Side-chain swaps in an antibody against a Pasteurellaceae toxin

The target is a toxin from Pasteurellaceae: MYKLSAQALRDQEKLFRYSISQFGVQQTESYFADLKHILNLLADFPTMGTSAEYIRGGLRMHTHQSHTIYYRIKADHIFIVRILHNQMNHKRYI

The starting antibody Fv, numbered sequentially along each chain, is: VH: QITLKESGPTLVKPTQTLTLTCTFSGFSMSDDDEVVSWIRQPPGKALEWLASIYNDDEKYNNPSLKSRLTVTKDTSKNQVVLTMTNMDPVDTATYYCARVQAGFLSGSWFDVWGQGTLVTVSS VL: DIQMTQSPSSLSTSVGDRVTITCRASQGIISNLAWYQQKPGKAPKLLIYAASTLQSGVASRFSGSGSGTDFTFTISSLQPEDVATYFCQQAVFSPYTFGQGTKLEIK

A model of the two together, with the target as the first chain:
Amino acid sequence: MYKLSAQALRDQEKLFRYSISQFGVQQTESYFADLKHILNLLADFPTMGTSAEYIRGGLRMHTHQSHTIYYRIKADHIFIVRILHNQMNHKRYI
Amino acid sequence: QITLKESGPTLVKPTQTLTLTCTFSGFSMSDDDEVVSWIRQPPGKALEWLASIYNDDEKYNNPSLKSRLTVTKDTSKNQVVLTMTNMDPVDTATYYCARVQAGFLSGSWFDVWGQGTLVTVSS
Amino acid sequence: DIQMTQSPSSLSTSVGDRVTITCRASQGIISNLAWYQQKPGKAPKLLIYAASTLQSGVASRFSGSGSGTDFTFTISSLQPEDVATYFCQQAVFSPYTFGQGTKLEIK
């Protein structure tokens, strides 16, 4: 199971809006379906991501296409901290 | 059992500021991913989302109301407060607070609502 | 803003009948659509979220389908307690927006 932080919930809305404006609805739906699949995989295999300790203690990351998912492993779920575009300065926004 | 209840004045005059309080139980704004929203419904009309406040104190207002809205929370009291300035008769509506059920691609749904409070704006 | 258009605006039918209400979004929202029931003088009640997922404690005669822009809400066999106004809501973009509603009555 995974849960999204308040910031990650807002990240997905911003991403969805941007993606529709740039690529249209069909490509956006495909990208979000892929991203949801990746979130489920991370929930099933929490250690498949890599360490992001250099940003924050206990933080992990996984890059999917144009975005990096930052998360923490909790007892019974993963906690999605941010979903950021790869071109952003991630340390500034975490 | 999750419950929410709106409280505040039921009659305000044009130009006055409305302050409504949502008091809730069964969850805490200290919990991850909790969001509380304000929605209104003018008599006989569609629901209109007004504002949301997240557990991390981030706030979002409907742009159609610009800077008229302020939303704040007091986590220790299980309260969320809506302030709306420069009230006008067109703002007459039933005002609701609601808990948001949110998640990736599941959207932002209002899964539990308060009973609502009718606010009439009249001279 | 995403406009939500419901059809029909009102509907009068008999107990036991199948009821269908449609909702169209002005742009694609994937499956980020909810359906609400509102009885006179009461707050809305969430029935269906994510277009087709039944909220816990909601009767199985209620269902939803669709994706993209076109969505359908169905009551398989109308009951007397289903007299209400029904709304769709898109939940993907703030400002979150609602349909104007469909008033359902029994003949």
């Amino acid at each position: 199971m995974y849960k999204l932080s308040a910031q990650a919930l807002r990240d997905q809305e911003k991403l969805f809006r941007y993606s529709i404006s740039q690529f249209g609805v069909q490509q956006t739906e495909s990208y979000f379906a892929d991203l949801k699949h990746i979130l489920n995989l991370l929930a099933d295999f929490p250690t498949m991501g890599t360490s992001a300790e250099y940003i924050r203690g206990g933080l992990r990351m996984h890059t999917h296409q144009s975005h990096t998912i930052y998360y923490r492993i909790k007892a019974d779920h993963i906690f999605i901290v941010r979903i950021l575009h790869n071109q952003m300065n991630h340390k500034r926004y975490i | 059992q999750i419950t929410l209840k709106e409280s505040g004045p039921t009659l305000v005059k044009p130009t006055q500021t409305l302050t409504l309080t949502c008091t809730f139980s069964g969850f805490s704004m200290s919990d991850d991913d909790e969001v509380v929203s304000w929605i209104r419904q003018p008599p006989g009309k569609a629901l209109e989302w007004l504002a949301s406040i997240y557990n991390d104190d981030e706030k979002y207002n409907n742009p159609s109301l610009k800077s008229r809205l302020t939303v704040t929370k007091d986590t220790s009291k299980n309260q969320v407060v809506l302030t709306m300035t420069n009230m006008d008769p067109v703002d007459t509506a039933t005002y609701y607070c609601a808990r948001v059920q949110a998640g990736f691609l599941s959207g932002s749904w209002f899964d539990v609502w308060g009973q609502g409070t009718l606010v009439t704006v009249s001279s | 803003d995403i406009q939500m258009t419901q059809s029909p605006s009102s509907l009068s039918t008999s107990v036991g009948d199948r009821v269908t209400i449609t909702c169209r979004a002005s742009q694609g929202i994937i499956s980020n659509l909810a359906w609400y029931q509102q009885k006179p003088g009461k707050a809305p009640k969430l029935l269906i979220y994510a277009a087709s997922t039944l909220q816990s404690g909601v009767a199985s005669r209620f269902s939803g389908s669709g994706s993209g822009t076109d969505f359908t809400f169905t009551i398989s066999s109308l009951q007397p307690e289903d007299v209400a106004t029904y709304f769709c809501q898109q939940a993907v973009f703030s400002p979150y927006t609602f349909g104007q509603g469909t008033k359902l009555e029994i003949k």

All structures here are computed rather than measured, so every effect on binding is a prediction.

The first variant is VH L105→W/VL V92→H/VL S94→H. The leucine touches target F32 and bonds through its backbone to target Q12, the valine meets target F16, and the serine hydrogen-bonds to target E13. With these swaps, predicted association deteriorates sharply. No reliable pose emerges, perhaps because three larger side chains crowd the interface.

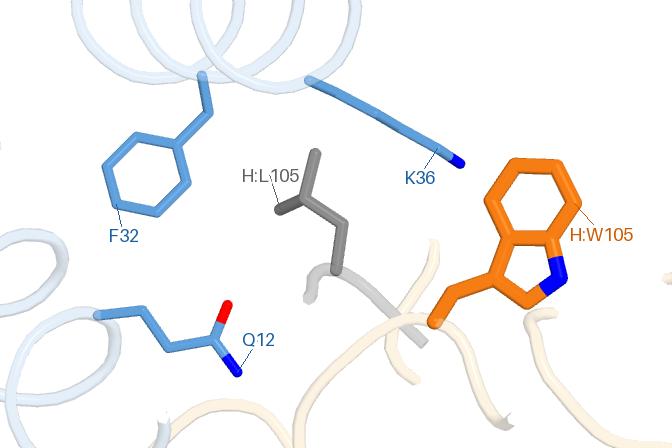
VH L105→W is overlaid on the earlier pose beside target Q12, F32 and K36, with the old side chain gray, the new orange and the target blue. These views use one predicted model apiece and draw its polar contacts as dashes; some don't hold up in repeat predictions, and the text doesn't count them.

In VH D33→A/VL F93→I, the outgoing aspartate grazes target K3 and L4, and the phenylalanine covers target F16, R17 and I20. The computed outcome for binding is a large improvement, and this variant becomes the incumbent. The alanine meets target S5, the isoleucine keeps target F16 and R17, and VH D32 gains contact with target S5 and a hydrogen bond to the backbone of target A6. Smaller side chains may let the loops settle, though neither swap can be credited alone.

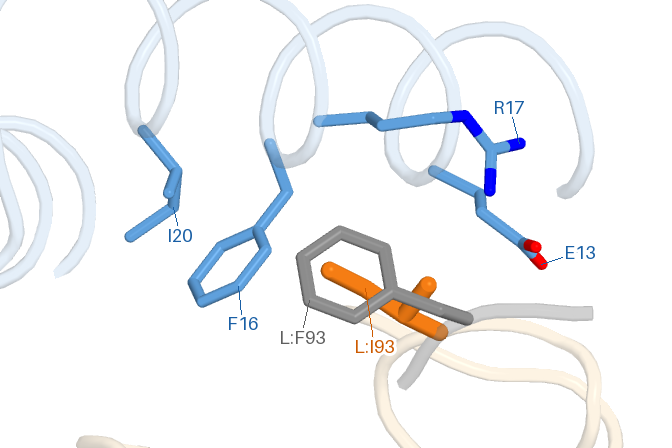
VL F93→I is shown with target E13, F16, R17 and I20.

VH D32→S/VH V35→M replaces that bonded aspartate, which also touches target F79, and a valine that brushes target L9. After these swaps, the binder is expected to lose much affinity relative to the incumbent. The serine lies against target R10, the methionine finds no lasting partner, and VL Y96 stops packing against target E13, suggesting a shifted fit.

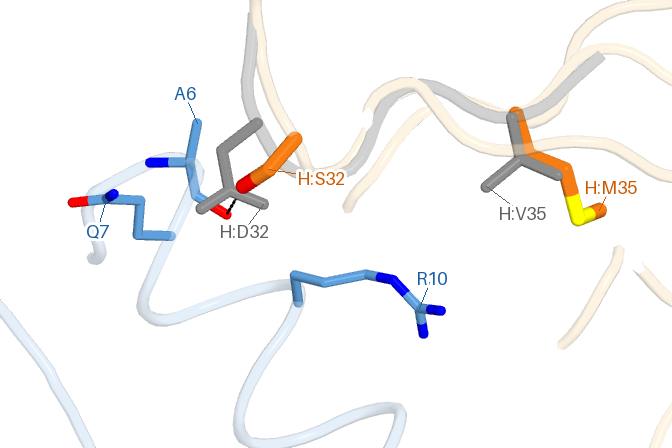
VH D32→S/VH V35→M is shown with target A6, Q7 and R10, the old binder overlaid on the new pose.

VH Y60→I/VH S106→I/VL I30→D alters a tyrosine on target R10, a serine skimming target Q12, and an isoleucine against target F16, E29 and F32. These swaps undermine the modeled interaction. VH I106 packs against target Q12 and F32, but VH I60 loses its partner and VL D30 sits close to target E29. Repulsion between those two acids may contribute, despite a new backbone hydrogen bond.

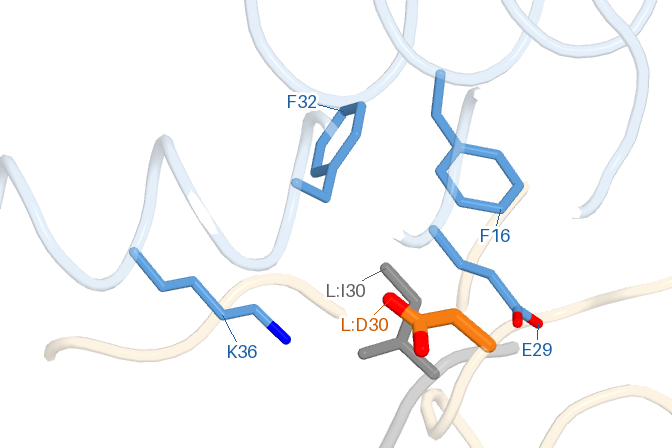
VL I30→D is shown with target F16, E29, F32 and K36.

VH Y54→E/VL Y96→E exchanges two tyrosines, the first lying across target A6, L9 and R10, the second hydrogen-bonded to target E13. Predicted affinity is far lower than the incumbent's. VH E54 retains only target A6, VL E96 has no stable contact, and VH D56 loses its salt bridge to target R10. Glutamate probably cannot replace the rings' packing, and its charge is ill suited to target E13.

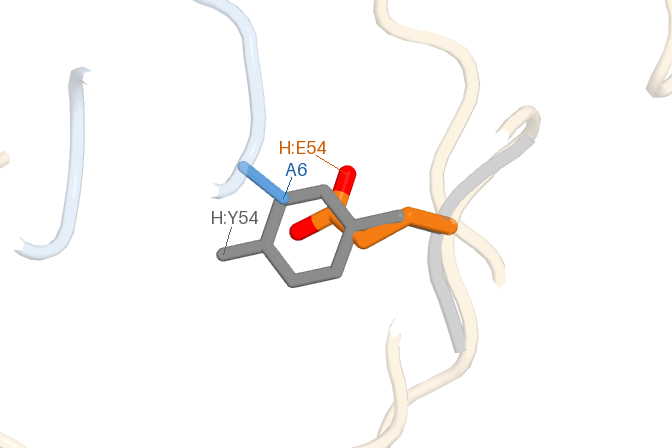
VH Y54→E is shown with target A6, the old binder overlaid on the new pose.

VH D32→G/VL Y96→H removes the aspartate at target S5, A6 and F79 and the tyrosine at target E13. The complex is predicted to form much less readily. Glycine keeps a backbone bond to target A6 but has no side chain to pack, while histidine loses target E13, possibly for lack of reach.

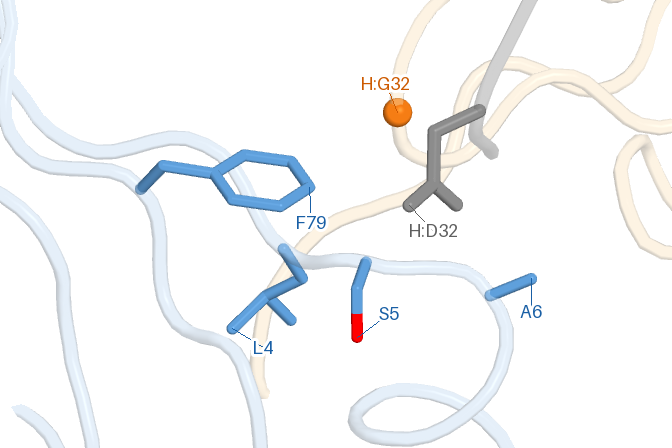
VH D32→G is shown with target L4, S5, A6 and F79.

VH E58→W/VL I93→N changes a glutamate resting on target R10 and the isoleucine on target F16 and R17. With this pair, modeled association deteriorates. Tryptophan adds target A6, and asparagine adds a bond to the backbone of target E13, although VL Y96 loses its packing there. The added contacts leave the decline largely unexplained.

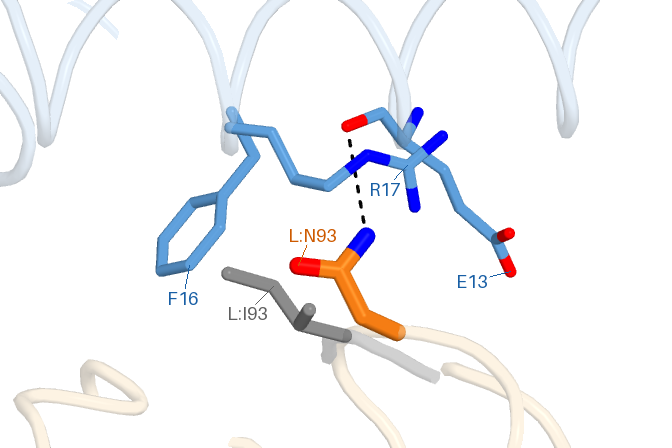
VL I93→N is shown with target E13, F16 and R17.

VH D32→T/VL S94→R/VL Y96→K replaces the aspartate bonded to target A6 and both hydrogen-bonding partners of target E13. The predicted result is a decline in binding. Threonine moves toward target K3 and L4, arginine forms a salt bridge with target E13, and lysine makes no lasting contact. One ion pair apparently fails to repay what is given up.

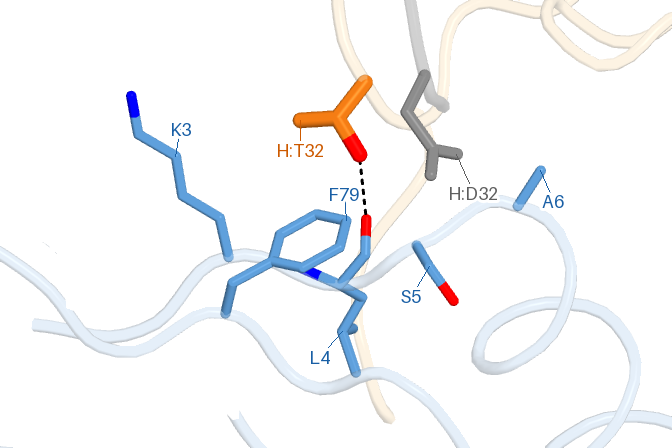
VH D32→T is shown with target K3, L4, S5, A6 and F79.

In VH E58→R/VL S94→N, the original residues touch target R10 and E13, respectively. After the swaps, the binder shows a computed loss in affinity. Arginine turns to target A6 and Q7, perhaps repelled by target R10, and asparagine makes only backbone bonds, to target E13 and R17. VH D32 leaves target S5 and A6 for target K74 and H77.

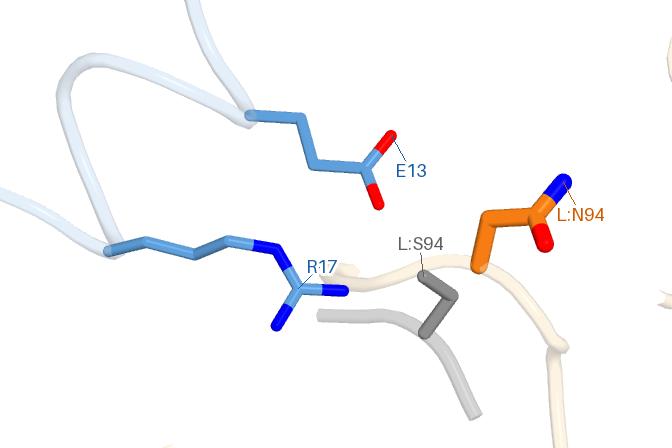
VL S94→N is shown with target E13 and R17.

VH Y54→E/VL I93→H replaces the ring on target A6, L9 and R10 and the isoleucine on target F16 and R17. The predicted interaction is severely undermined. There is no dependable pose to explain why, though both variants carrying VH E54 fare very poorly, consistent with a need for the ring.

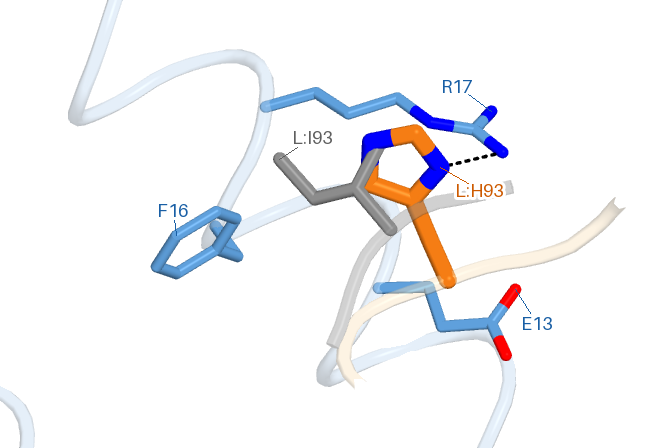
VL I93→H is shown with target E13, F16 and R17.

VH F104→W/VL I93→N changes the same isoleucine and a phenylalanine nestled among target Y2, F32, L35, K36 and L39. Expected affinity is lower than the incumbent's. Tryptophan loses target L35, while asparagine again bonds to the backbone of target E13. The larger ring may fit less well, or a polar amide may be costly beside target F16.

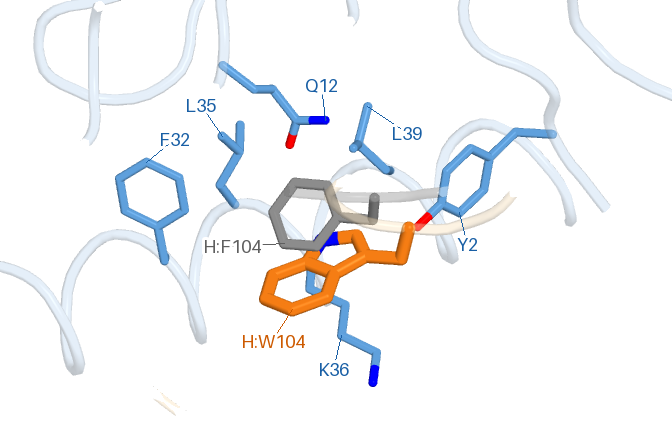
VH F104→W is shown with target Y2, Q12, F32, L35, K36 and L39.

VH D32→H/VH L105→Y alters the aspartate at target S5, A6 and F79 and the leucine at target Q12, F16 and F32. The complex is predicted to form about as readily, and the incumbent stays. Histidine holds target F79 and bonds backbone to backbone with target A6, while tyrosine disengages. Gains elsewhere, including a salt bridge from VH E58 to target R10, may compensate.

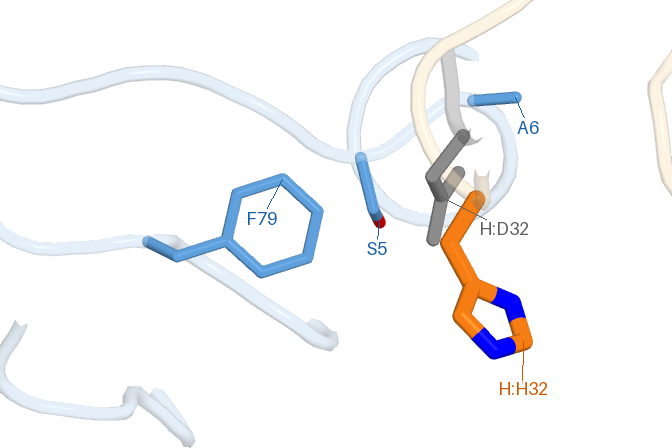
VH D32→H is shown with target S5, A6 and F79.

VH D32→E/VL N32→F lengthens that aspartate and replaces an asparagine with no stable target contact. With these swaps, predicted association improves, making this variant the incumbent. Glutamate keeps target F79 and makes a backbone bond with target A6, and the phenylalanine reaches target Q12 and F32. The added aromatic packing may help, but contacts also shift elsewhere: VH D56 bonds to target Q7, while VH G103 releases target Q12.

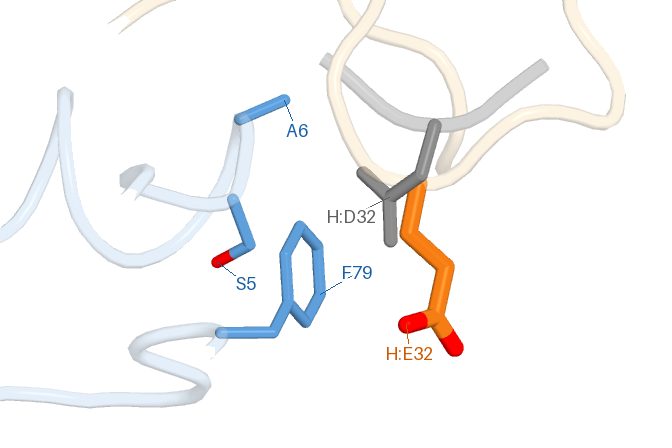
VH D32→E is shown with target S5, A6 and F79.

VH E32→D/VH D111→A shortens the glutamate at target A6 and F79 and removes an acid that does not engage the target. Computed binding declines. VH D32 regains target S5, but VH V35, D56 and S106 lose their contacts with target A6, Q7 and L4, respectively. Either the reversal or an indirect effect of alanine on its loop could be responsible.

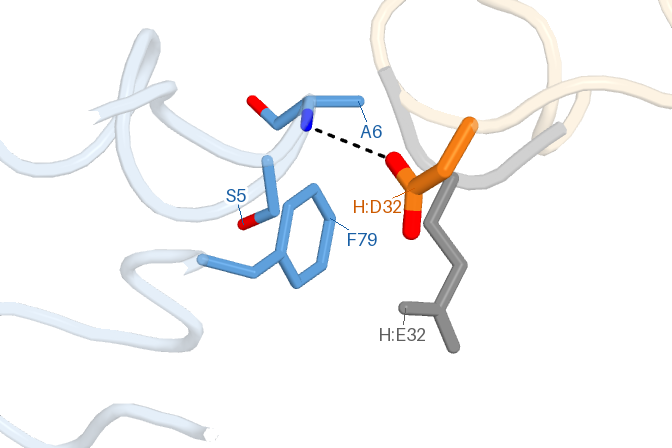
VH E32→D is shown with target S5, A6 and F79.

VH E32→D/VH W109→R/VL F32→N shortens the same glutamate, replaces a tryptophan lacking steady target contact, and removes the ring on target Q12 and F32. After these swaps, the binder shows a predicted gain in affinity and becomes the incumbent. Neither the arginine nor the asparagine engages the target, but VH D32 recovers target S5, and VH A102, G103 and F104 gain target L9, Q12 and L4, respectively. Two swaps simply restore the previous incumbent, so the advance over that design traces to VH W109→R. Direct contacts cannot explain it, though arginine may influence the loop's shape.

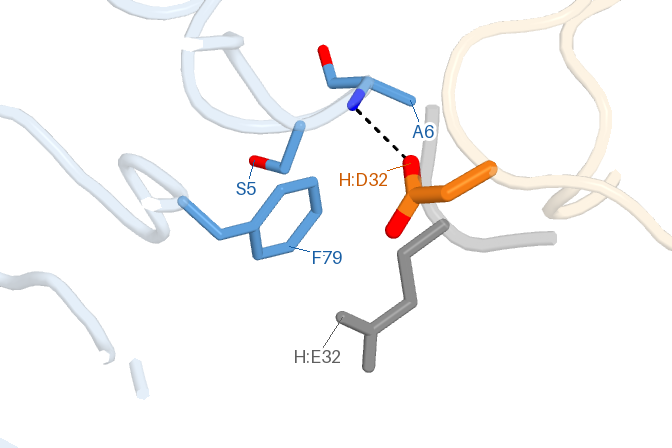
VH E32→D is shown beside target S5, A6 and F79.

The best design overall, predicted to bind far better than the start, carries VH D33→A/VH W109→R/VL F93→I: VH: QITLKESGPTLVKPTQTLTLTCTFSGFSMSDDAEVVSWIRQPPGKALEWLASIYNDDEKYNNPSLKSRLTVTKDTSKNQVVLTMTNMDPVDTATYYCARVQAGFLSGSRFDVWGQGTLVTVSS VL: DIQMTQSPSSLSTSVGDRVTITCRASQGIISNLAWYQQKPGKAPKLLIYAASTLQSGVASRFSGSGSGTDFTFTISSLQPEDVATYFCQQAVISPYTFGQGTKLEIK

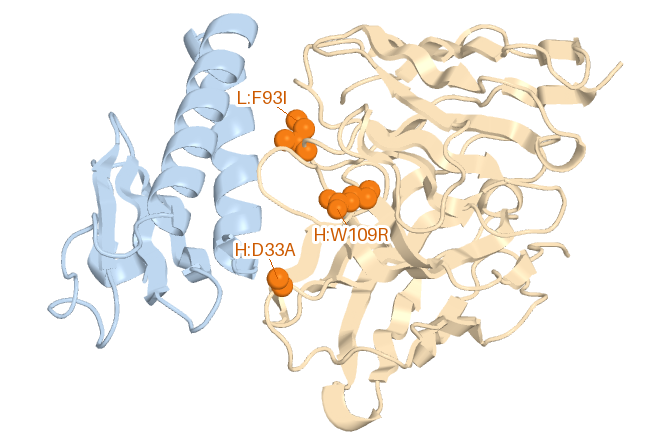
The final complex has the target in pale blue, the binder in pale orange, and side chains that differ from the start as orange spheres.

Against this target, the predictions favor phenylalanine at VH 104 in the largely hydrophobic patch around target Y2, F32, L35 and L39, flanked by backbone bonds to target Q12. They favor nonpolar side chains at VL 30, 92 and 93 around target F16, and neutral hydrogen-bond donors, VL S94 and Y96, at target E13. Target R10 is best served by tyrosines at VH 54 and 60 and acids at VH 56 and 58. The leading designs also have an acid at VH 32 and alanine at VH 33, near target S5 and A6, and the best adds arginine at VH 109, outside the direct contacts.

Because the swaps come in groups, the warnings are inferences. The predictions disfavor trading interface tyrosines for charged or smaller residues, placing acids near target E13 or E29, putting polar groups at VL 93, shrinking VH 32, and enlarging VH 104 or VL 94.